# Reshaping a nanobody against a Dermacoccus recombinase

The starting design is a 122-residue nanobody that sits with CDR2 against the strands and neighbouring loops of its target, while CDR3 reaches over to the helices. The target is a recombinase family protein from Dermacoccus, possibly just one domain of it. Nothing here has been measured: every structure and outcome is a computer prediction.

Target: MARPQVTTYGYARVSTDKQRASLDTQREALVSRGIEARHVYADVCSGAKKSRPEFDALVRAVDDGDVIVCSKIDRLGRTMFETMETVLDLAQRGVVVETDDMGVLDPHSAAGEAQINLMLAFAQFERRRLIERTNEGVARARAQGKKLGRPTKVTPSLRSAMIAAHESGMSISEIARLHGMSRDTVRRALSGSRPTP

Starting nanobody: QVQLVESGGGSVQPGESLRLSCQASGRAISDFAVAWYRQAPGKQRELVARIYNPRTIQYGDSAWGRFTISRDNTRNTVYLQMTSLNVEDTAVYYCNGATSGFFGFVEAQDYWGRGTQVTVSS

A model of the two together, with the target as the first chain:
């Protein structure tokens, strides 16, 4: 059964430092593809920040069968991992995503299903690499603390690394082992106790 | 060698119907999001219709309610059924096919046909 006309949306994004004129170019390219100007959402923001009010509005507006078009896939997130998570979330909701560099990700096609499965594999790989890099950074900080005779106190940097590792699926026991700390120390760091007043 | 070839254009009178075909070779038509664009002399190219899959179809303002896009995988062809044609529909109609890429491992590609002329006149 065919639904009524789906809505195709455009998304454009630039950093403040880089591409104000590029935003106009992105908008024009989207409109030339048949997207109504009122359905083009745009943010001017650093890719490092999560302040994307127009993108958040777009994600709330889309429904099953709708389309999101942007010029590059990296407009949808600040890291490859965040981008893949965003695209996977949209795909699970039945939304088609199209970019010039990635092409068409259509969750209702066999090719789209294969692409989703490949993205899931890459997201899992990237999560594992993030955990490994976080552990390496914590190991260096701990070694520096031991060399200076410093107590094994959880610094703000170390706490952030522990939180990231836990959010990526690492157990409290595993975090404790990797950081050379007690489970109680890790548990306290994860419970919201702040290192500053 | 991937090609998209349009056919079915011609001259008709106002109110008549016409069916355009876009046939792919070298790849399955289902690998593409297929669009019909049109360009009248002196005007910008505009979207007529785009099909991603049977559930996700976009129509341009000029086509809404009068034109139907569909895909036949066994004939490797996308059709544009045009009804209630008027003189404003006179244009060259182009088929466009966009493929999927994958994060730098496979490049997305964009293909255009040569176009087929549709003329609506009394």
């Amino acid at each position: 059964m065919a639904r009524p006309q789906v809505t195709t949306y455009g998304y454009a994004r630039v950093s403040t430092d880089k591409q104000r004129a590029s935003l106009d170019t992105q908008r024009e390219a989207l409109v030339s593809r048949g997207i109504e100007a009122r359905h083009v959402y745009a943010d001017v923001c650093s890719g490092a920040k999560k302040s994307r009010p127009e993108f958040d509005a777009l994600v709330r507006a889309v429904d099953d069968g709708d389309v999101i078009v942007c010029s590059k896939i990296d407009r949808l997130g600040r890291t490859m991992f965040e981008t893949m998570e965003t695209v996977l979330d949209l795909a699970q909701r039945g939304v088609v995503v199209e970019t010039d560099d990635m092409g068409v990700l259509d969750p209702h096609s066999a090719a789209g299903e294969a692409q989703i499965n490949l993205m899931l594999a890459f997201a899992q790989f990237e999560r594992r690499r993030l955990i490994e890099r976080t552990n390496e950074g914590v190991a260096r900080a701990r070694a520096q603390g031991k060399k200076l005779g410093r107590p094994t106190k959880v610094t703000p940097s170390l706490r952030s690394a522990m939180i990231a590792a836990h959010e990526s699926g690492m157990s409290i026991s595993e975090i404790a082992r990797l950081h050379g700390m007690s489970r109680d120390t890790v548990r306290r760091a994860l419970s919201g106790s702040r290192p500053t007043p | 060698q991937v090609q998209l070839v349009e056919s079915g254009g011609g001259s008709v009178q106002p109110g008549e119907s016409l069916r355009l075909s876009c046939q792919a070779s070298g790849r399955a038509i289902s690998d593409f999001a297929v669009a019909w664009y049109r360009q009248a002399p002196g005007k910008q190219r505009e979207l007529v219709a785009r099909i991603y899959n049977p559930r996700t179809i976009q129509y341009g303002d000029s086509a809404w309610g009068r034109f139907t896009i569909s895909r036949d995988n066994t004939r490797n062809t996308v059709y544009l059924q045009m009804t209630s044609l008027n003189v404003e529909d006179t244009a060259v109609y182009y088929c466009n096919g966009a493929t999927s890429g994958f994060f730098g491992f496979v490049e997305a590609q964009d293909y255009w046909g040569r176009g087929t002329q549709v003329t609506v006149s009394s």

Residues are numbered sequentially along each chain, without an antibody numbering scheme. Each trial alters the parent sequence, meaning the best design so far, and is judged against it. All changes are in the nanobody.

1. What does N53S+R55L do in CDR2? N53 lies against the target's D106 and hydrogen bonds to it, while R55 forms a salt bridge with target D64 and a hydrogen bond with H108. The pair is predicted to be strongly deleterious, and the model cannot place the variant reliably. Serine is shorter than asparagine and leucine has no charge, so lost polar contacts are a plausible cause, though the two changes cannot be separated.

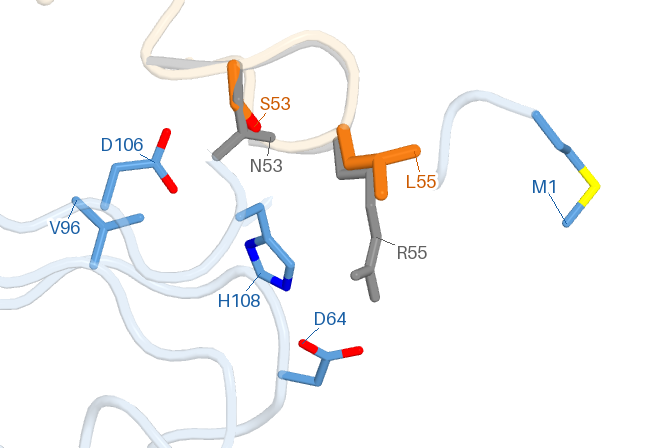
N53S+R55L overlaid on the parent pose near target D64, D106 and H108, with old side chains in gray, new ones in orange and target residues in blue. Here and below, any dashes link polar atoms that lie close in one sampled model; a bond that most other predictions lack is treated as absent in the text.

2. How does the interface respond to T56Y+F105Y? In CDR2, T56 hydrogen bonds to the backbone of target G65 and touches V96; in CDR3, F105 rests on target F122. The modelled interaction gets much weaker, with no dependable binding geometry. A tyrosine may be too large for the threonine's spot, but the added hydroxyl at 105 could also contribute.

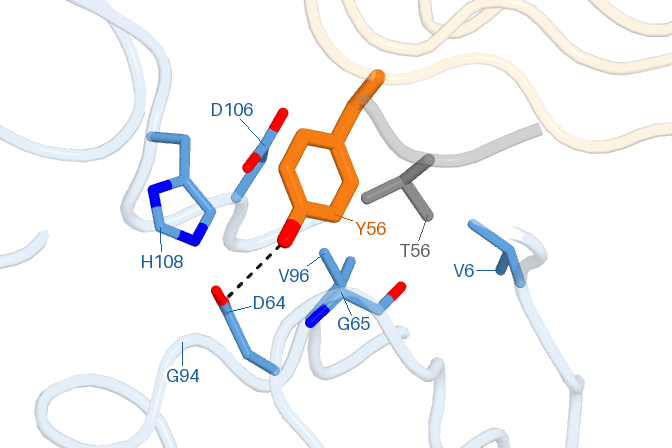
T56Y with nearby target residues, including D64, G65 and V96.

3. What about Y52T? This CDR2 tyrosine covers the target's V67, V96, E98 and V104, and hydrogen bonds to E98. Threonine scores far below the parent sequence and leaves the pose uncertain. It keeps a hydroxyl, but probably can neither span the valines nor reach the glutamate.

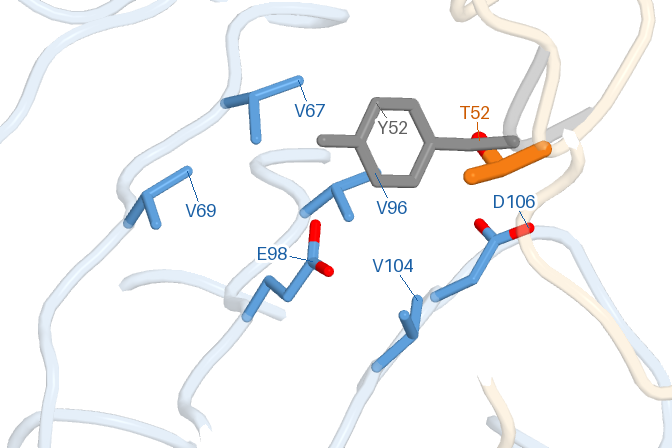
Y52T overlaid on the parent pose, among target V67, V96, E98 and V104.

4. How does A33W fare in CDR1? The alanine's methyl group sits against target V104. The change is predicted to impair binding, and no clear pose emerges. The likely reason is that a spot filled by one methyl has too little room for an indole ring.

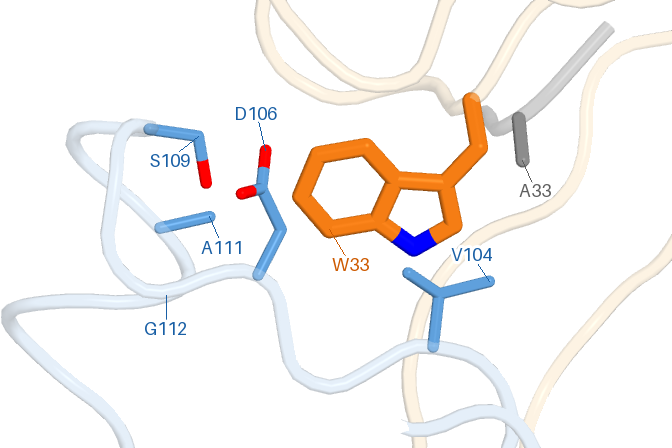
A33W beside target V104, D106 and A111.

5. What happens with N53K, next to an acidic target residue? The asparagine touches and hydrogen bonds to the target's D106. Lysine comes out far behind in the prediction, without a trustworthy placement. Opposite charges look attractive on paper, but this close contact may call for the length and hydrogen-bonding geometry of an amide.

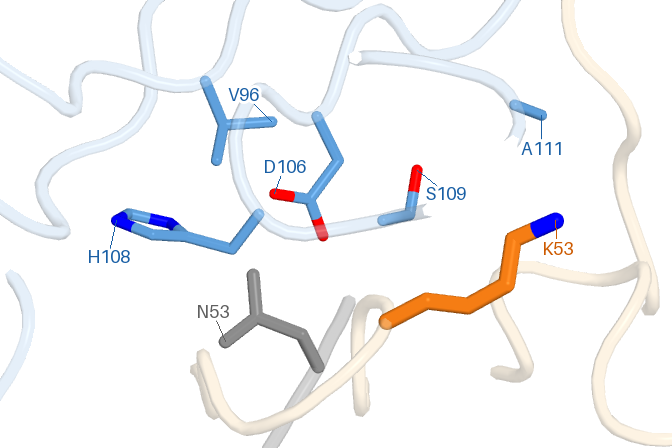
N53K with target D106, H108 and their neighbours.

6. What is the effect of R50G in CDR2? R50 lies near the target's R33, putting two positive charges close together. The change is predicted to impair binding severely, and the model no longer settles on a pose. The contacts do not explain this, since an apparent repulsion is removed. Perhaps glycine loosens the strand that leads into Y52.

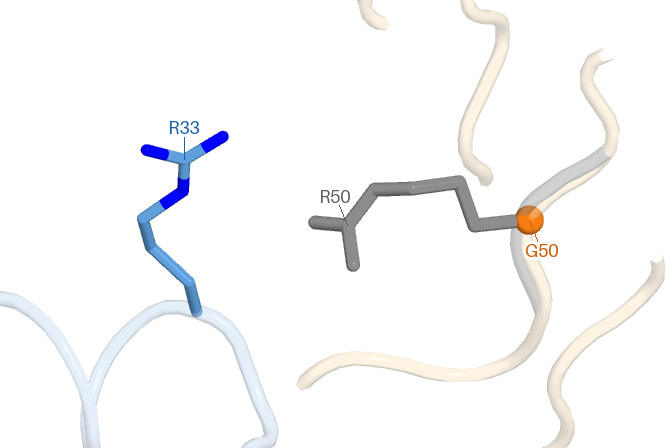
R50G overlaid on the parent pose, opposite target R33.

7. What does one extra hydroxyl do in F102Y? This CDR3 phenylalanine lies on the target's helical residues L118, M119 and F122. The change is predicted to be beneficial, and the variant becomes the parent sequence. The ring now rests on target A111, A114 and Q115. Nearby, the nanobody's T99 gains a backbone-to-backbone hydrogen bond with target V104, while its F103 loses contact with target I73. The more polar ring may prefer this less greasy stretch of helix, letting the loop settle against the target's backbone.

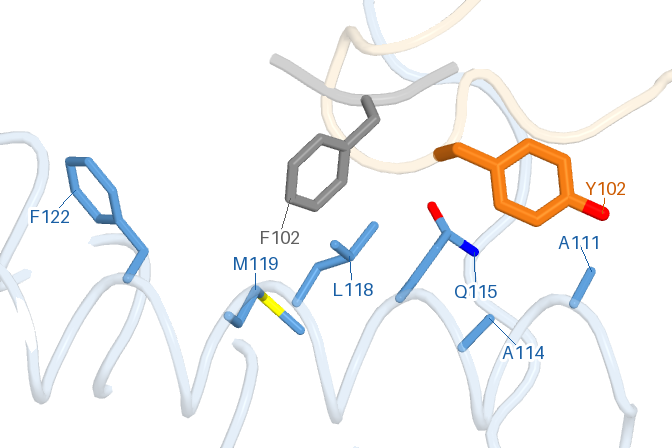
F102Y along the target helix bearing A111, A114, Q115, L118, M119 and F122.

8. And the reverse swap in CDR2, Y52F? The tyrosine lies over target V67, V96 and V104 and hydrogen bonds to E98. Phenylalanine scores well below the parent sequence, a large loss. The ring still touches all three valines, but the hydrogen bond is gone. The nanobody's R50 moves away from target R33 to form a salt bridge with E98, and its L47 and Q58 lose their contacts with target G34. This suggests that the hydroxyl helps position the whole surrounding interface.

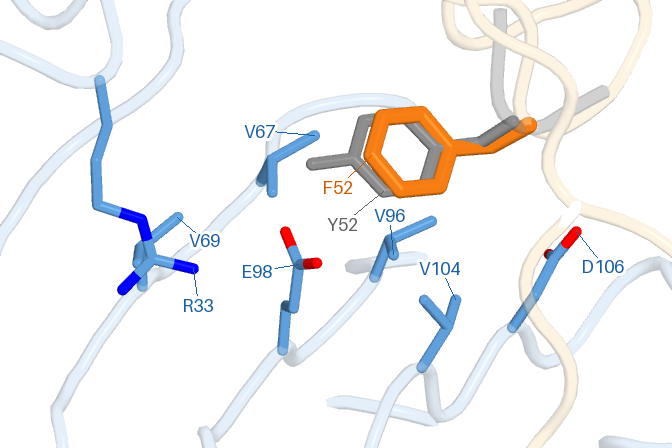
Y52F with target E98, R33 and the valines V67, V96 and V104.

9. Where does R55Y+Y59L lead? In this parent sequence, R55 pairs with the target's D64 and Y59 leans on its R3. The modelled interaction gets far weaker. Y55 only grazes target R3 and V6, and L59 finds no lasting partner. Two CDR2 contacts disappear with little in return, and either loss could be responsible.

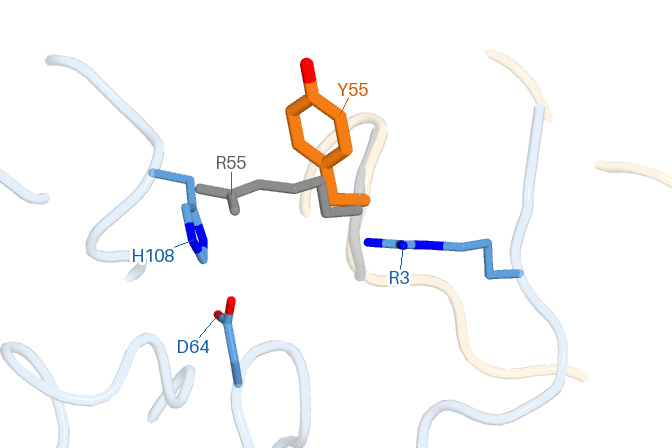
R55Y near target R3, D64 and H108.

10. What difference does a methyl make in G104A? This CDR3 glycine just brushes the target's M102. Alanine is predicted to be deleterious. It makes the same faint contact, so the interface offers no explanation; the loop may need a backbone shape that comes more easily to glycine.

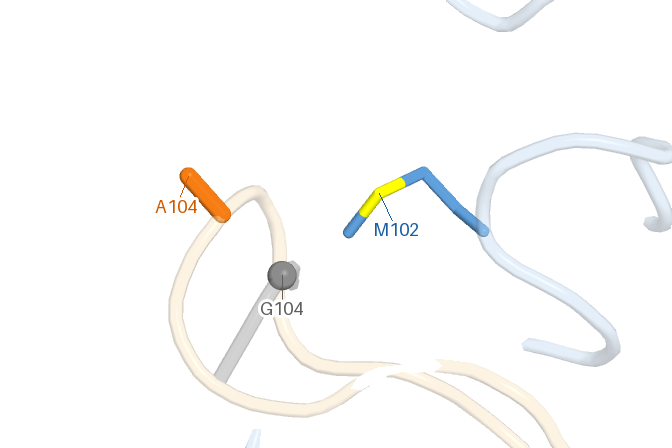
G104A next to target M102.

11. How does G101A play out, earlier in the same loop? G101 makes a backbone-to-backbone hydrogen bond with target M102. The variant comes out behind in the prediction. A101 keeps that bond, packs against M102 and hydrogen bonds through its backbone to target Q115, but the nanobody's F103 loses its contact with target M84. The methyl may nudge the loop enough to spoil hydrophobic packing that matters more than the local gains.

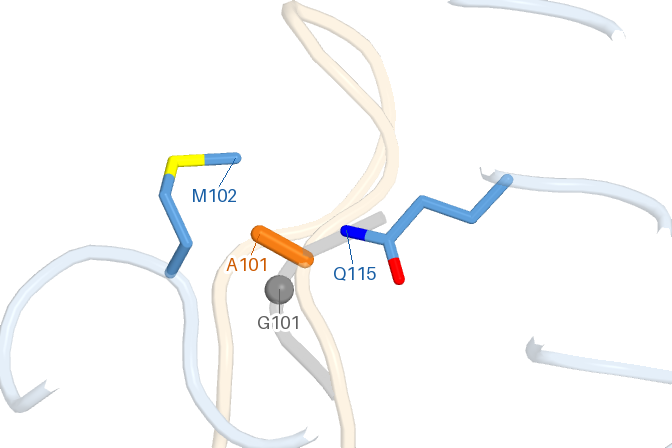
G101A with target M102 and Q115.

12. What comes of R55G+A108P? R55 supplies the salt bridge to target D64, and A108 in CDR3 makes only glancing contact with target M102 and G103. The pair is predicted to be heavily deleterious, and its placement is unreliable. Glycine removes the charge while proline constrains the backbone, and either could do the damage.

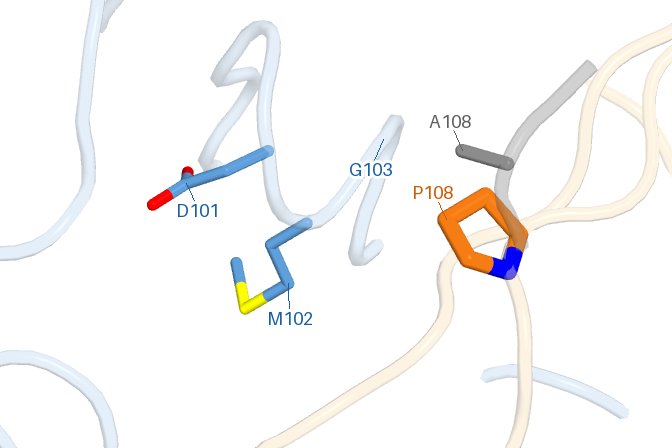
A108P near target D101, M102 and G103.

13. What does Y52W+G104N bring? Y52 covers the three target valines and bonds to E98, while G104 scarcely meets target M102. The variant scores far below the parent sequence, with no convincing pose. Tryptophan is bulkier and lacks the hydroxyl, and asparagine replaces a glycine. Both positions have been sensitive on their own, so both may contribute.

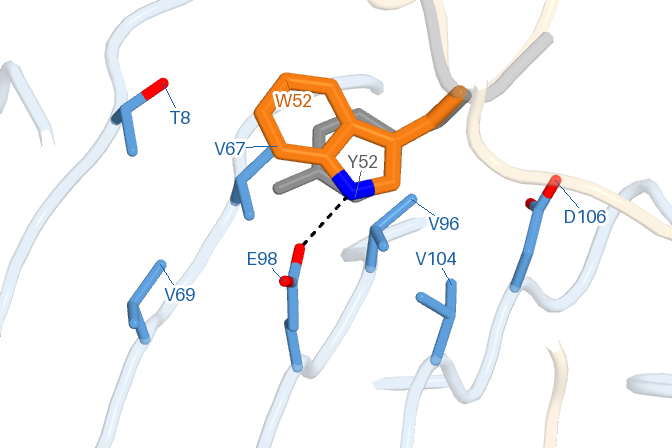
Y52W among target V67, V96, E98 and V104.

14. How do two larger CDR3 side chains, A98R+S100N, fit? The nanobody's A98 is at the very edge of contact with target E98 and V104. Its S100 hydrogen bonds to target Q115 and the backbone of V104. Together the changes are predicted to improve binding, and both enter the parent sequence. R98 forms salt bridges with the target's E98 and D100 and packs against its E98, G103 and V104, although it also approaches the positive R33. N100 keeps the serine's bonds, adds one to the backbone of target A111, and packs against V104 and Q115. The nanobody's F103 also gains contact with target M80. Longer side chains seem to reach unused polar partners, but neither change can be credited alone.

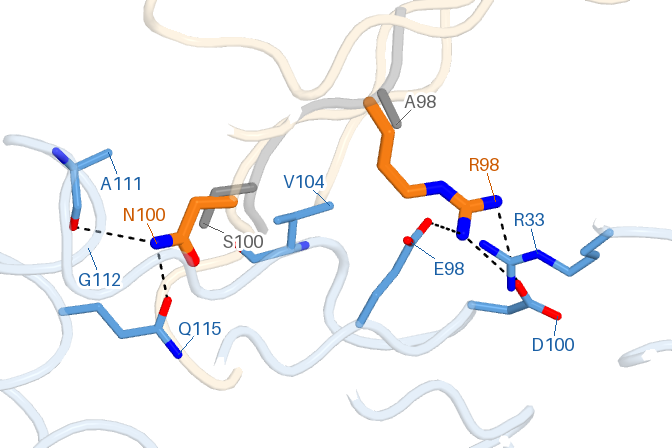
A98R+S100N with target R33, E98, D100, V104, A111 and Q115.

15. What does R50N do in this setting? R50 still sits near the target's R33, as now does the nanobody's R98. The modelled interaction gets stronger, and the change is kept. N50 has no persistent contact with the target. The nanobody's N100 gains packing on target A111, while its R98 loses the salt bridge to target D100 and its packing on E98 and G103. Relief of crowded positive charge is a likely reason. Glycine removed the same charge and fared badly, so a side chain may be needed here for structure, though that trial used a parent sequence without R98.

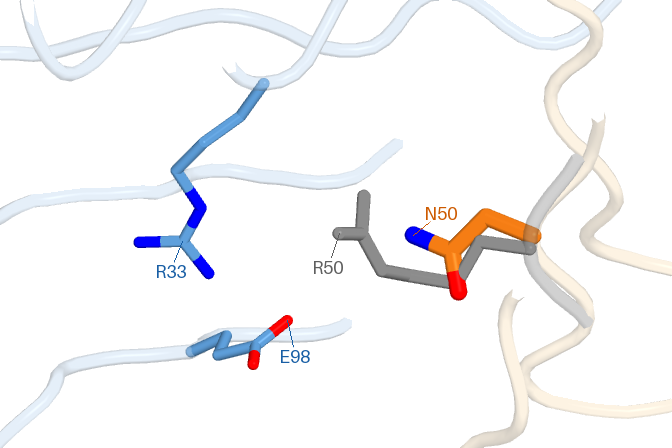
R50N near target R33 and E98.

The best design overall carries R50N+A98R+S100N+F102Y. It comes out far ahead of the starting design in the prediction, and its interface is modelled with confidence.

Final nanobody: QVQLVESGGGSVQPGESLRLSCQASGRAISDFAVAWYRQAPGKQRELVANIYNPRTIQYGDSAWGRFTISRDNTRNTVYLQMTSLNVEDTAVYYCNGRTNGYFGFVEAQDYWGRGTQVTVSS

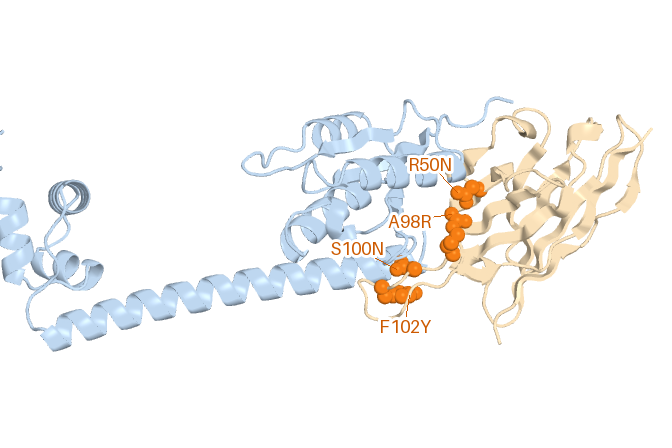
The final complex, with the target in pale blue, the nanobody in pale orange and the side chains that differ from the start as orange spheres.

So what does this target want from a binder? On the strands, the predictions favor tyrosine at nanobody position 52, with its ring on target V67, V96 and V104 and its hydroxyl on E98. Around it they favor a small residue at 33 and asparagine at 53, facing target D106. The nanobody's R55 and T56, which bond to target D64 and G65, also look worth keeping, although they were only changed in pairs.

In CDR3, the predictions favor R98 and N100 together, the first pairing with target E98 and the second bonding to target V104, A111 and Q115. Tyrosine at 102 suits the helix at target A111 and A114, while the nanobody's F103 sits among target M80, M84 and M119. With R98 present, neutral asparagine is preferred to arginine at 50.

The predictions argue against losing the ring or hydroxyl at 52, bulk at 33, lysine at 53, glycine at 50, and even a methyl on the glycines at 101 and 104.